# Shaping a minibinder against a bacterial hydrolase-like protein

The target is a bacterial protein containing a KANL3/Tex30 alpha/beta hydrolase-like domain. Its binding site consists mostly of loops, with glycines and alanines set among lysines and arginines.

Target sequence: MQDNHVNQKEVSLLWSRCDQKIATLVLAHGAGAPMDSPFMDQMTEALVAQRIEVVRFEFPYMAERRISGKKRPPSPKAQLLATWKQVIDLVRQTTPGPLAIGGKSMGGRMASLVVDEARVSALVCLGYPFYAAGRPEKPRVDHLVDLQTPTLIIQGERDALGDRETVEHYTLSDQVRIEWVPTANHDLKPLKRSGLSHSQSIEKSALSIVRFLTAHRA

Starting minibinder, 87 residues: MEFRFRYRRDDDDEDDGRRQFRVFRRFLRQLGLDHPEIIEEWFEVFLEDPEGFVSFYAPPERREALRAFYRALLDGDDDDFEIEFRR

Co-folded model of the target and the binder:
Amino acid sequence: MQDNHVNQKEVSLLWSRCDQKIATLVLAHGAGAPMDSPFMDQMTEALVAQRIEVVRFEFPYMAERRISGKKRPPSPKAQLLATWKQVIDLVRQTTPGPLAIGGKSMGGRMASLVVDEARVSALVCLGYPFYAAGRPEKPRVDHLVDLQTPTLIIQGERDALGDRETVEHYTLSDQVRIEWVPTANHDLKPLKRSGLSHSQSIEKSALSIVRFLTAHRA
Amino acid sequence: MEFRFRYRRDDDDEDDGRRQFRVFRRFLRQLGLDHPEIIEEWFEVFLEDPEGFVSFYAPPERREALRAFYRALLDGDDDDFEIEFRR
Repeated sequence: MQDNHVNQKEVSLLWSRCDQKIATLVLAHGAGAPMDSPFMDQMTEALVAQRIEVVRFEFPYMAERRISGKKRPPSPKAQLLATWKQVIDLVRQTTPGPLAIGGKSMGGRMASLVVDEARVSALVCLGYPFYAAGRPEKPRVDHLVDLQTPTLIIQGERDALGDRETVEHYTLSDQVRIEWVPTANHDLKPLKRSGLSHSQSIEKSALSIVRFLTAHRA
Repeated sequence: MEFRFRYRRDDDDEDDGRRQFRVFRRFLRQLGLDHPEIIEEWFEVFLEDPEGFVSFYAPPERREALRAFYRALLDGDDDDFEIEFRR
């Protein structure tokens, strides 16, 4: 079987299309899970139901893990950024209209490092990894201070890589909006006593993304 | 009965984000899986896909203990928990 692979390091695109789309969102996976994890599938399904076309891909290290079954660490940062630029170019060549990019965790952070150069319509981060575990004093926000691209960060209040109490004291670009998911962790999963299920949290997050992308279609 | 791990929220005054990492590291130490050089990378993978972490990185004899652990840590309502593991 042949996917439409580009002959530059063989990046496969997984298209989830809809009729009369509002926008196209390229959505990257995080460090530890593939593009078709339950989280990614559920988020994609909720977005497509609201007329957001979603394009997923896997960074080369993850595509290799899928084929070989062997443990592979994430690629170096430079390779992740190069893959992002490749995917943006590929999608844009066949997709007229507004293009947004984003991702879960690492995927969203790598997207945030290329969005201004790529001149996309918007950035969406799902659980931005503001700091490495155990090192909140070294936040990964320097480029977010002057970010030009409209950005929505959907963040769990209890996220181990970026909790509300720590993050709300950061100074970030006026273009960056953080939407807090009450009681939720890094996977946007609320505590059971909140009364919201994980699936409901994902659906609410998808609706926030749709509203955000609609506002920034230009 | 061979292994028991207890977590009490009252013993922990760090914020929620840092607490999960410290509890994760403590649990791995008790299982003999403490690898200081890579433990932060392991935690980040664990957070994103705890079952994938177990399947790829844990020895077979530790997998059920780690599954019980991540269900308690990640699915619990920020409450105390205890895990007993038999060999």

All structures and binding changes here are computed predictions rather than experimental observations. Each design makes substitutions in the best design so far and is compared with it. Substituted residues belong to the binder, and the partners they touch belong to the target.

## Glu48→Lys/Leu74→Gly

Glu48 hydrogen-bonds to target Ser105 and the backbone of Ala31 and Gly32, while Leu74 grazes Asn185. Would these substitutions leave binding unaffected?

No, predicted binding drops sharply. The binder cannot be placed reliably, perhaps because lysine cannot accept hydrogen bonds as glutamate does, though glycine may also destabilize helix 4.

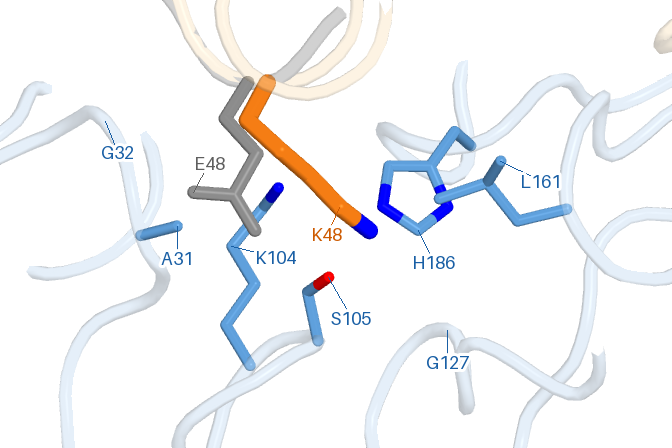
Glu48→Lys overlaid on the earlier pose, with the old side chain gray, the new one orange, and target residues including Ala31, Lys104 and Ser105 blue. Throughout, dashed lines are the polar contacts of just the one model drawn; the text goes by what most predictions agree on, which may be fewer bonds.

## Glu48→Asp/Ser55→Glu

Glu48 sits against the target's Gly30 loop, and Ser55 has no steady partner. Would this variant bind less well?

No, it is predicted to bind far better, and both substitutions are kept. Asp48 hydrogen-bonds to the backbone of Ala31, Gly32 and Ala33 and forms a salt bridge with Lys104. Glu55 makes no steady contact here, so aspartate seems the likelier contributor.

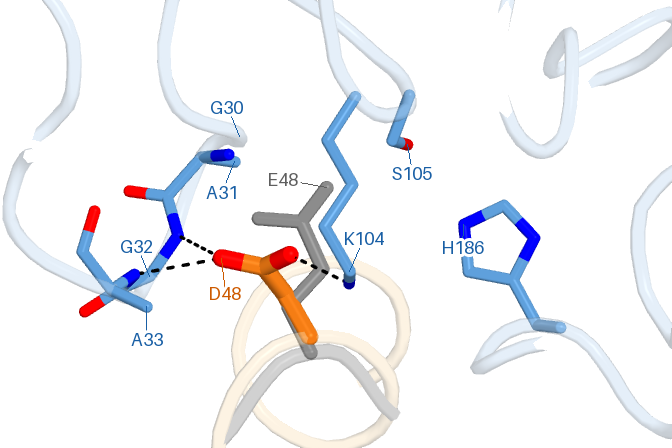
Glu48→Asp beside target Gly30 to Ala33 and Lys104.

## Glu44→Gln/Tyr57→Met

Glu44 forms a salt bridge with target Arg140 and touches Leu161, while Tyr57 rests on Lys71. Does replacing them tighten or loosen the modelled complex?

It loosens greatly, with no dependable pose. Neutralizing Arg140's partner is a plausible cause, but losing the tyrosine ring may contribute.

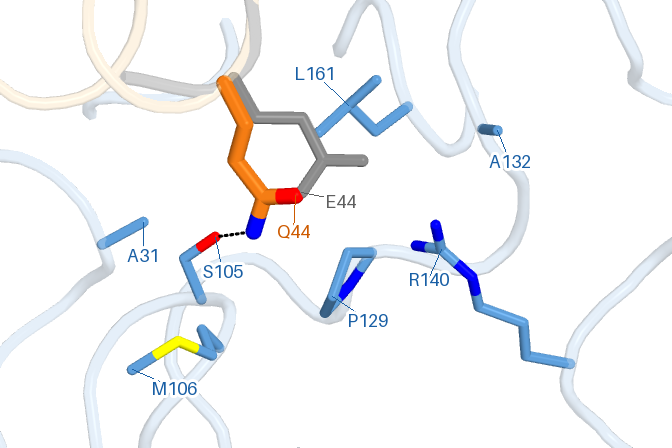
Glu44→Gln near target Arg140 and Leu161.

## Arg26→Glu/Phe56→Met

Arg26 lacks a steady partner, and Phe56 lies against target Arg65 and Gly69. What is this pair likely to do to binding?

The model expects it to diminish. Met56 lies along Lys71, Arg72 and Pro73 instead, but these contacts do not reveal which substitution is responsible.

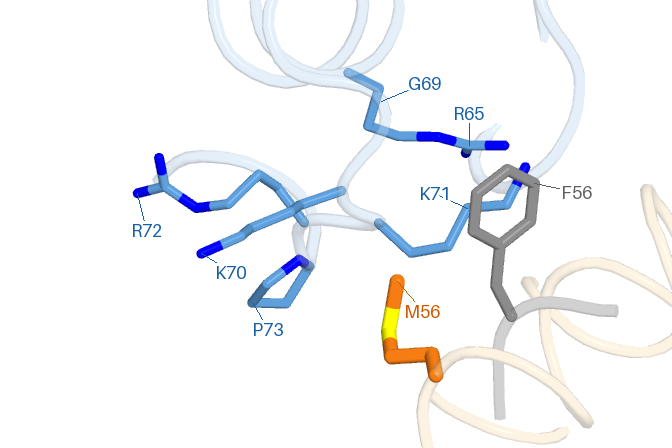
Phe56→Met among target Arg65, Lys71 and Pro73.

## Glu2→Arg/Asp48→Glu/Asp49→Ser

Asp48 holds the target's Gly30 loop and Lys104, Asp49 touches Ala33, and Glu2 has no steady contact. Is it true that binding would stay the same?

No, predicted binding rises, and all three substitutions carry forward. Glu48 hydrogen-bonds to the loop backbone, Ser105 and His186, and Ser49 to Lys71. The pose shifts, pairing binder Asp11 with target Lys189 and freeing binder Phe56. No single substitution can take the credit.

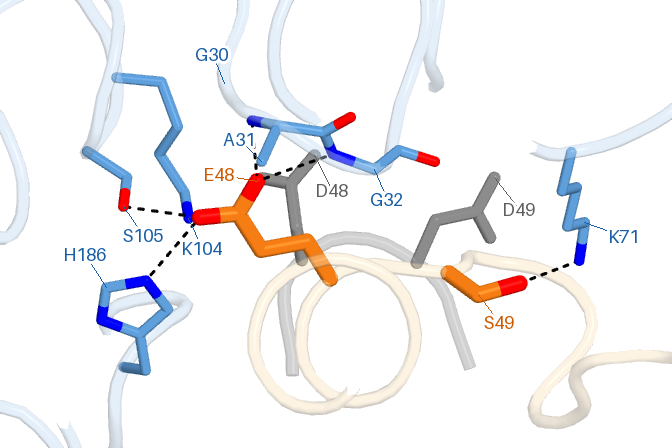
Asp48→Glu/Asp49→Ser with target Lys71, Ser105 and His186.

## His35→Asp/Asp75→Glu

Neither His35 nor Asp75 steadily touches the target in the current pose. Would this variant bind less well than the best design so far?

Yes, far less well in the model. Glu75's backbone hydrogen-bonds to Lys192, but the binder moves and its Asp11 loses Lys189 and Lys192, which may explain the cost.

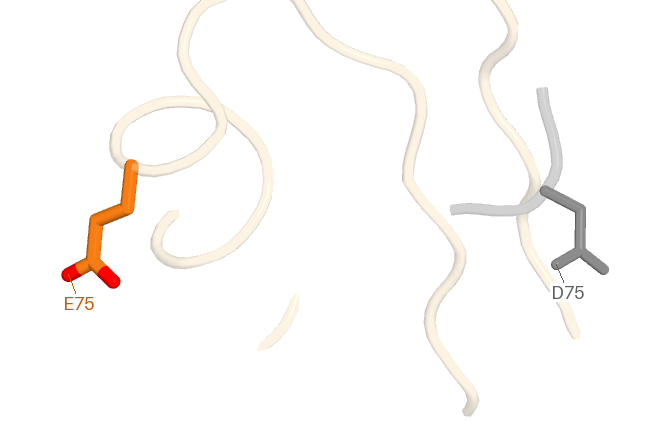
Asp75→Glu with the old binder overlaid on the new pose and no target residue near enough to draw.

## Glu14→Asp/Phe21→Val/Val23→Leu

Glu14 pairs with target Arg193 and touches Leu191. In helix 1, Phe21 covers Ala133 and Gly134, while Val23 has no steady partner. Does the modelled complex tighten or loosen?

It loosens markedly, leaving the pose uncertain. Shorter side chains at 14 and 21 may fail to reach their partners.

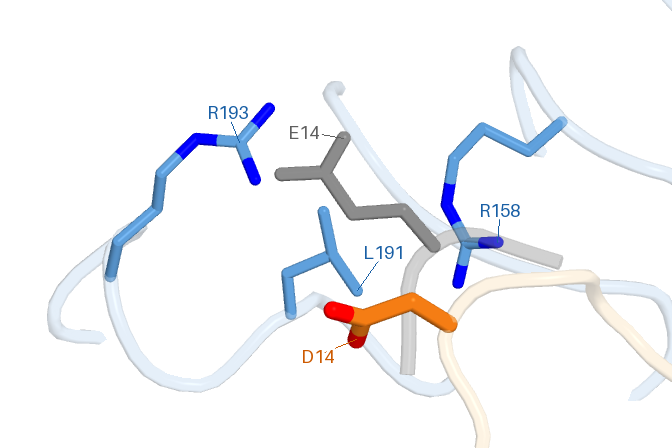
Glu14→Asp near target Arg158, Leu191 and Arg193.

## Glu14→Asp/Phe21→Arg/Glu41→Ala

Glu14 and Phe21 start with those same contacts, and Glu41 brushes target Pro73. What is the likely effect on binding?

A large loss is predicted, without a reliable pose. Arginine may suit the small nonpolar patch poorly, though Asp14, shared with the previous design, is also suspect.

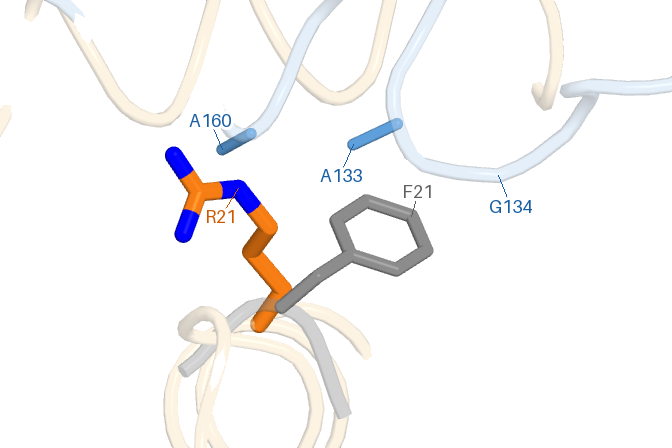
Phe21→Arg overlaid on the earlier pose, by target Ala133, Gly134 and Ala160.

## Gly17→Tyr/Glu40→Trp

Gly17 just reaches target Ala160, while Glu40 touches Ala132 and forms a salt bridge with Arg135. Would two aromatic replacements leave binding unaffected?

No, computed binding falls steeply and no convincing pose emerges. Crowding and the loss of Arg135's acidic partner are both plausible causes.

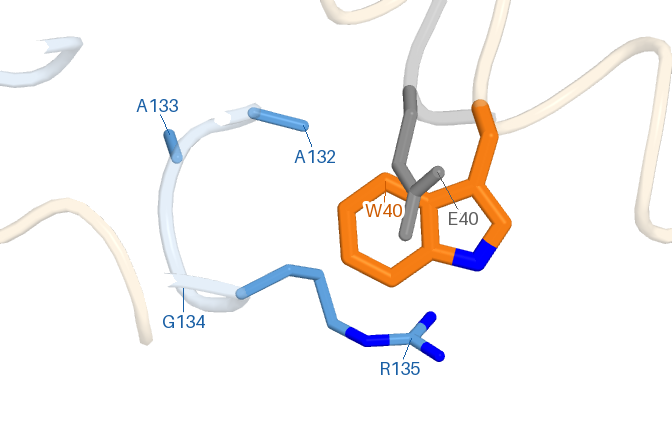
Glu40→Trp beside target Ala132 to Arg135.

## Glu44→Arg/Phe53→Ala

Glu44 pairs with target Arg140, and Phe53's backbone hydrogen-bonds to Lys71. Would this variant bind less well?

Yes, predicted binding is much weaker. Ala53 keeps the backbone bond, while Arg44 touches Ala31 and Leu161 and brings positive charge near Arg140. Repulsion probably hurts, although removing the phenyl ring could too.

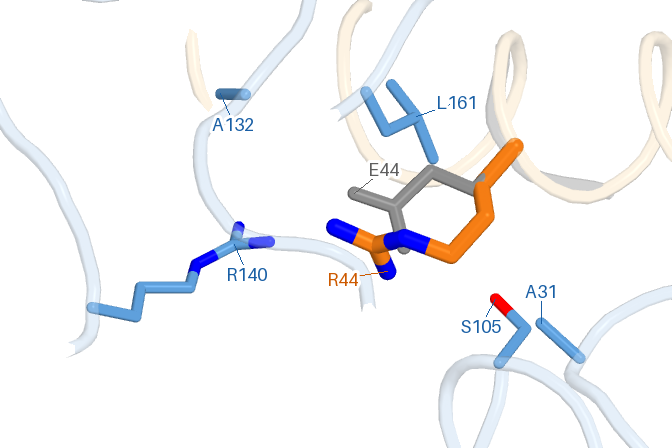
Glu44→Arg with target Ala31, Arg140 and Leu161.

## Asp12→Asn/Glu51→Val

Asp12 skims target Leu191 and Lys192, and Glu51 forms a salt bridge with Lys71. Does removing both charges tighten or loosen the modelled complex?

It loosens severely, and the binder's placement is unclear. Weaker attraction to this basic site may be the reason.

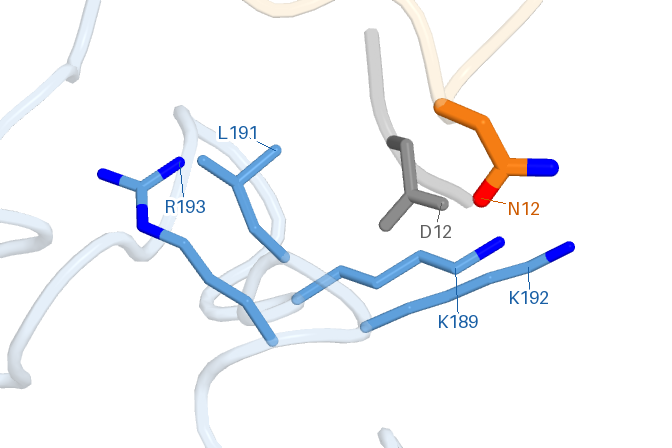
Asp12→Asn near target Lys189, Leu191 and Lys192.

## Asp11→Asn/Asp12→Leu/Glu48→Ala

Asp11 pairs with target Lys189 and Lys192, Asp12 grazes that region, and Glu48 bonds to the Gly30 loop, Ser105 and His186. What are these substitutions likely to do?

They greatly diminish predicted binding and leave no trustworthy pose. Acids vanish from two separate patches, and either loss could matter.

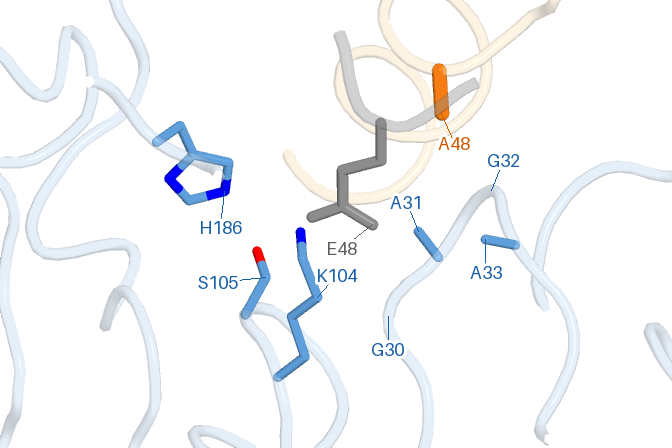
Glu48→Ala by target Gly30 to Ala33, Ser105 and His186.

## Phe21→Leu/Pro50→Ser

Phe21 rests on target Ala133 and Gly134, and Pro50 on Ala33. Is it true that binding would be unchanged?

No, it drops substantially in the model. Leu21 keeps only Ala133, and Ser50 merely brushes the Ala33 region. Looser packing at both places is a likely explanation.

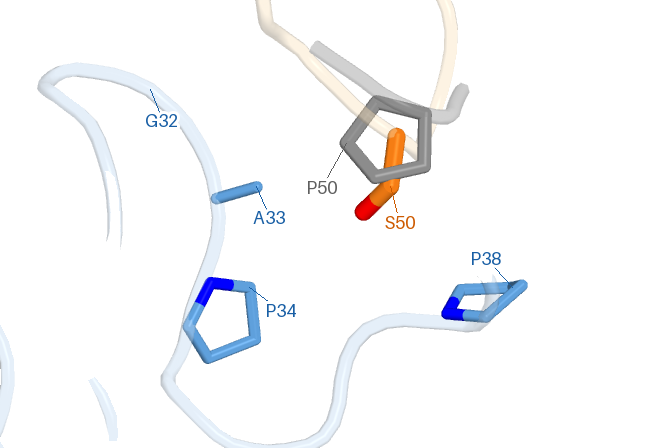
Pro50→Ser near target Gly32, Ala33, Pro34 and Pro38.

## Glu14→Gln/Glu40→Phe/Val54→Tyr

Glu14 and Glu40 pair with target Arg193 and Arg135 respectively, while Val54 lightly touches Lys71. Would this variant bind less well?

Yes, by a wide predicted margin. In a shifted pose, Phe40 touches Ala133, while Gln14 and Tyr54 find no steady partners. The new packing probably cannot repay the lost salt bridges.

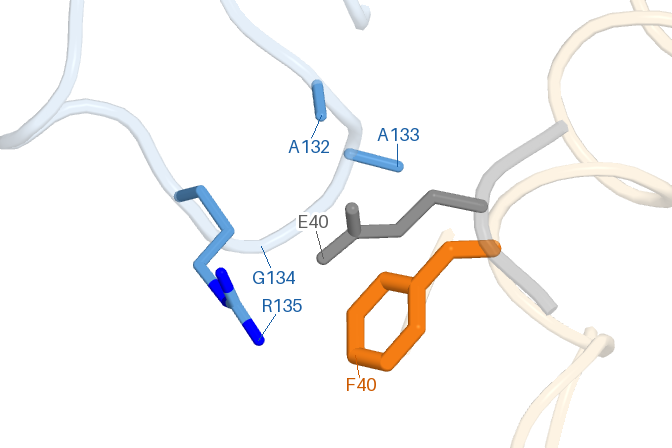
Glu40→Phe beside target Ala133 and Arg135.

## Glu14→Asn/Glu48→Asn

Glu14 engages target Arg193, and Glu48 the Gly30 loop, Ser105 and His186. Do asparagines tighten or loosen the modelled complex?

They loosen it greatly, with no credible pose. Short, neutral amides may lack both the reach and the charge of the acids.

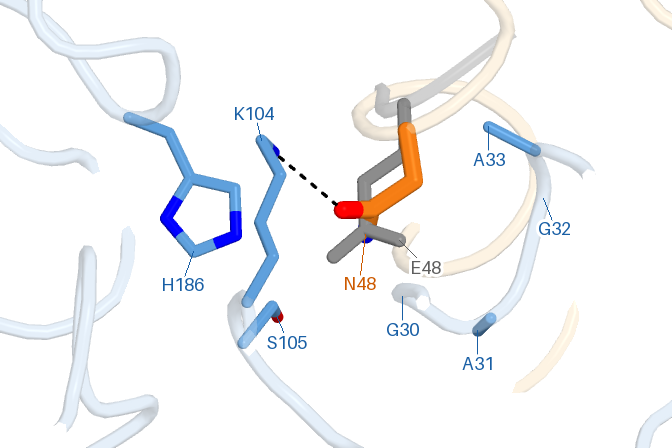
Glu48→Asn among target Gly32, Lys104, Ser105 and His186.

## Glu48→Asp/Phe56→Met

Glu48 holds the same hydrogen-bond network, while Phe56 currently has no steady partner. What is this pair likely to do to binding?

It is predicted to enhance it, and both substitutions are kept. Asp48 bonds to the backbone from Ala31 to Ala33 and pairs with Lys104, and Met56 nestles against Gly32 and Lys71. The pose shifts, so binder Asp16 gains target Arg158 while binder Asp11 loses Lys189. Met56 earlier accompanied a loss, and the reverse swap at 48 a gain, so their effects may depend on the surrounding sequence.

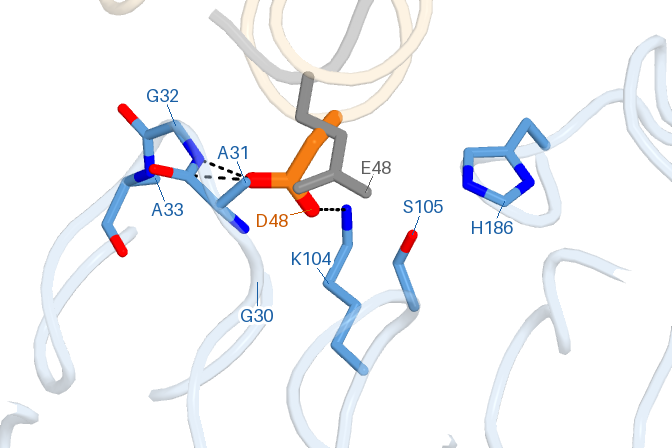
Glu48→Asp with target Ala31, Gly32, Ala33 and Lys104.

## Glu40→His/Phe43→Val/Ser49→Gln

Glu40 pairs with target Arg135, Phe43 contacts Ala133 and Ala160, and Ser49 lies against Gly32 and Ala33. Would binding be unaffected?

No, predicted binding plunges and the pose becomes unreliable. Lost charge, reduced packing or added bulk at 49 could each contribute.

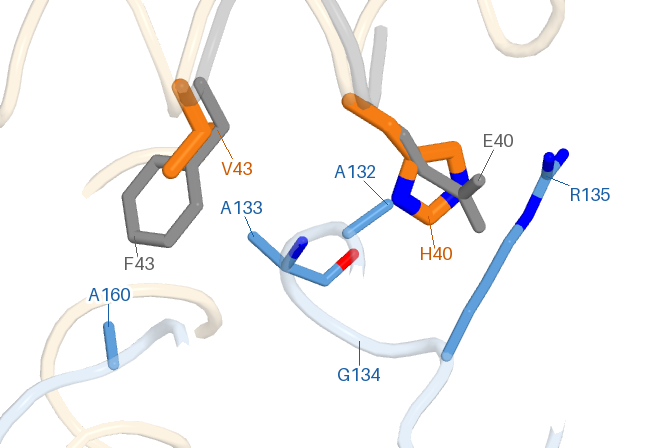
Glu40→His/Phe43→Val near target Ala133, Arg135 and Ala160.

## Leu47→Ile/Asp48→Ser/Ser49→Asp

Leu47 touches target Leu161 and His186, Asp48 grips the Gly30 loop and Lys104, and Ser49 adjoins that loop. Would this variant bind less well?

Yes, computed binding is far weaker. Ile47 keeps the same partners and Asp49 gains salt bridges with Arg65 and Lys71, but Ser48 makes only glancing contact. An acid at 49 apparently cannot replace one at 48.

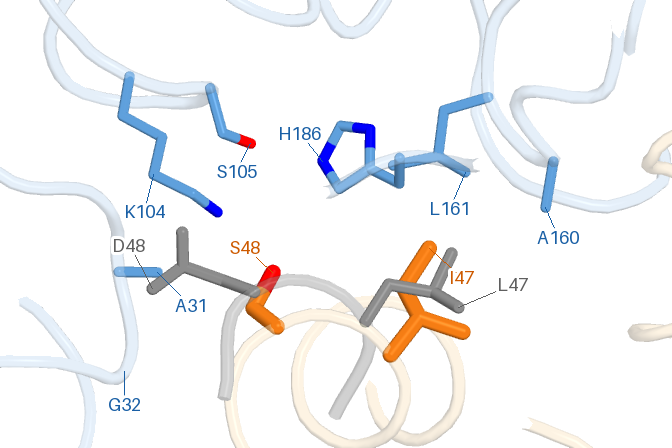
Leu47→Ile/Asp48→Ser with target Lys104, Leu161 and His186.

## What the target wants from a binder

The best design overall carries Glu2→Arg/Glu48→Asp/Asp49→Ser/Ser55→Glu/Phe56→Met. It has a confidently modelled interface and is predicted to bind far better than the start.

Final sequence: MRFRFRYRRDDDDEDDGRRQFRVFRRFLRQLGLDHPEIIEEWFEVFLDSPEGFVEMYAPPERREALRAFYRALLDGDDDDFEIEFRR

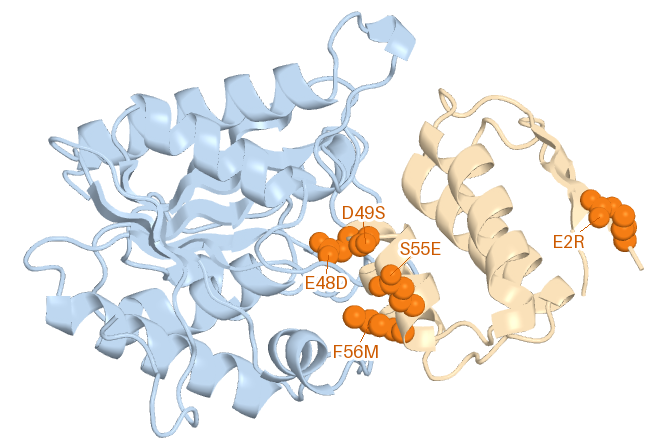
The final complex, with the target pale blue, the binder pale orange, and side chains that differ from the start as orange spheres.

Because substitutions always come in groups, preferences at single positions are inferences. The predictions favor an acidic face on binder helix 2, with Glu40 meeting target Arg135, Glu44 meeting Arg140, and a carboxylate at 48 meeting the Gly30 loop. Either acid can serve at 48, with aspartate pairing with Lys104 and glutamate reaching Ser105.

They also favor sizeable nonpolar side chains nearby: binder Phe21 and Phe43 over target Ala133, and Leu47 against Leu161 and His186. Around the edges, binder Ser49, Met56 and Tyr57 rest on target loops, while Asp16, Glu55, Asp75 and Asp77 pair with Arg158, Arg65, Lys189 and Arg193 respectively.

The predictions disfavor designs that neutralize or reverse the acids at binder positions 40, 44 and 48, shrink Phe21 or Phe43, or give up salt bridges for aromatic bulk.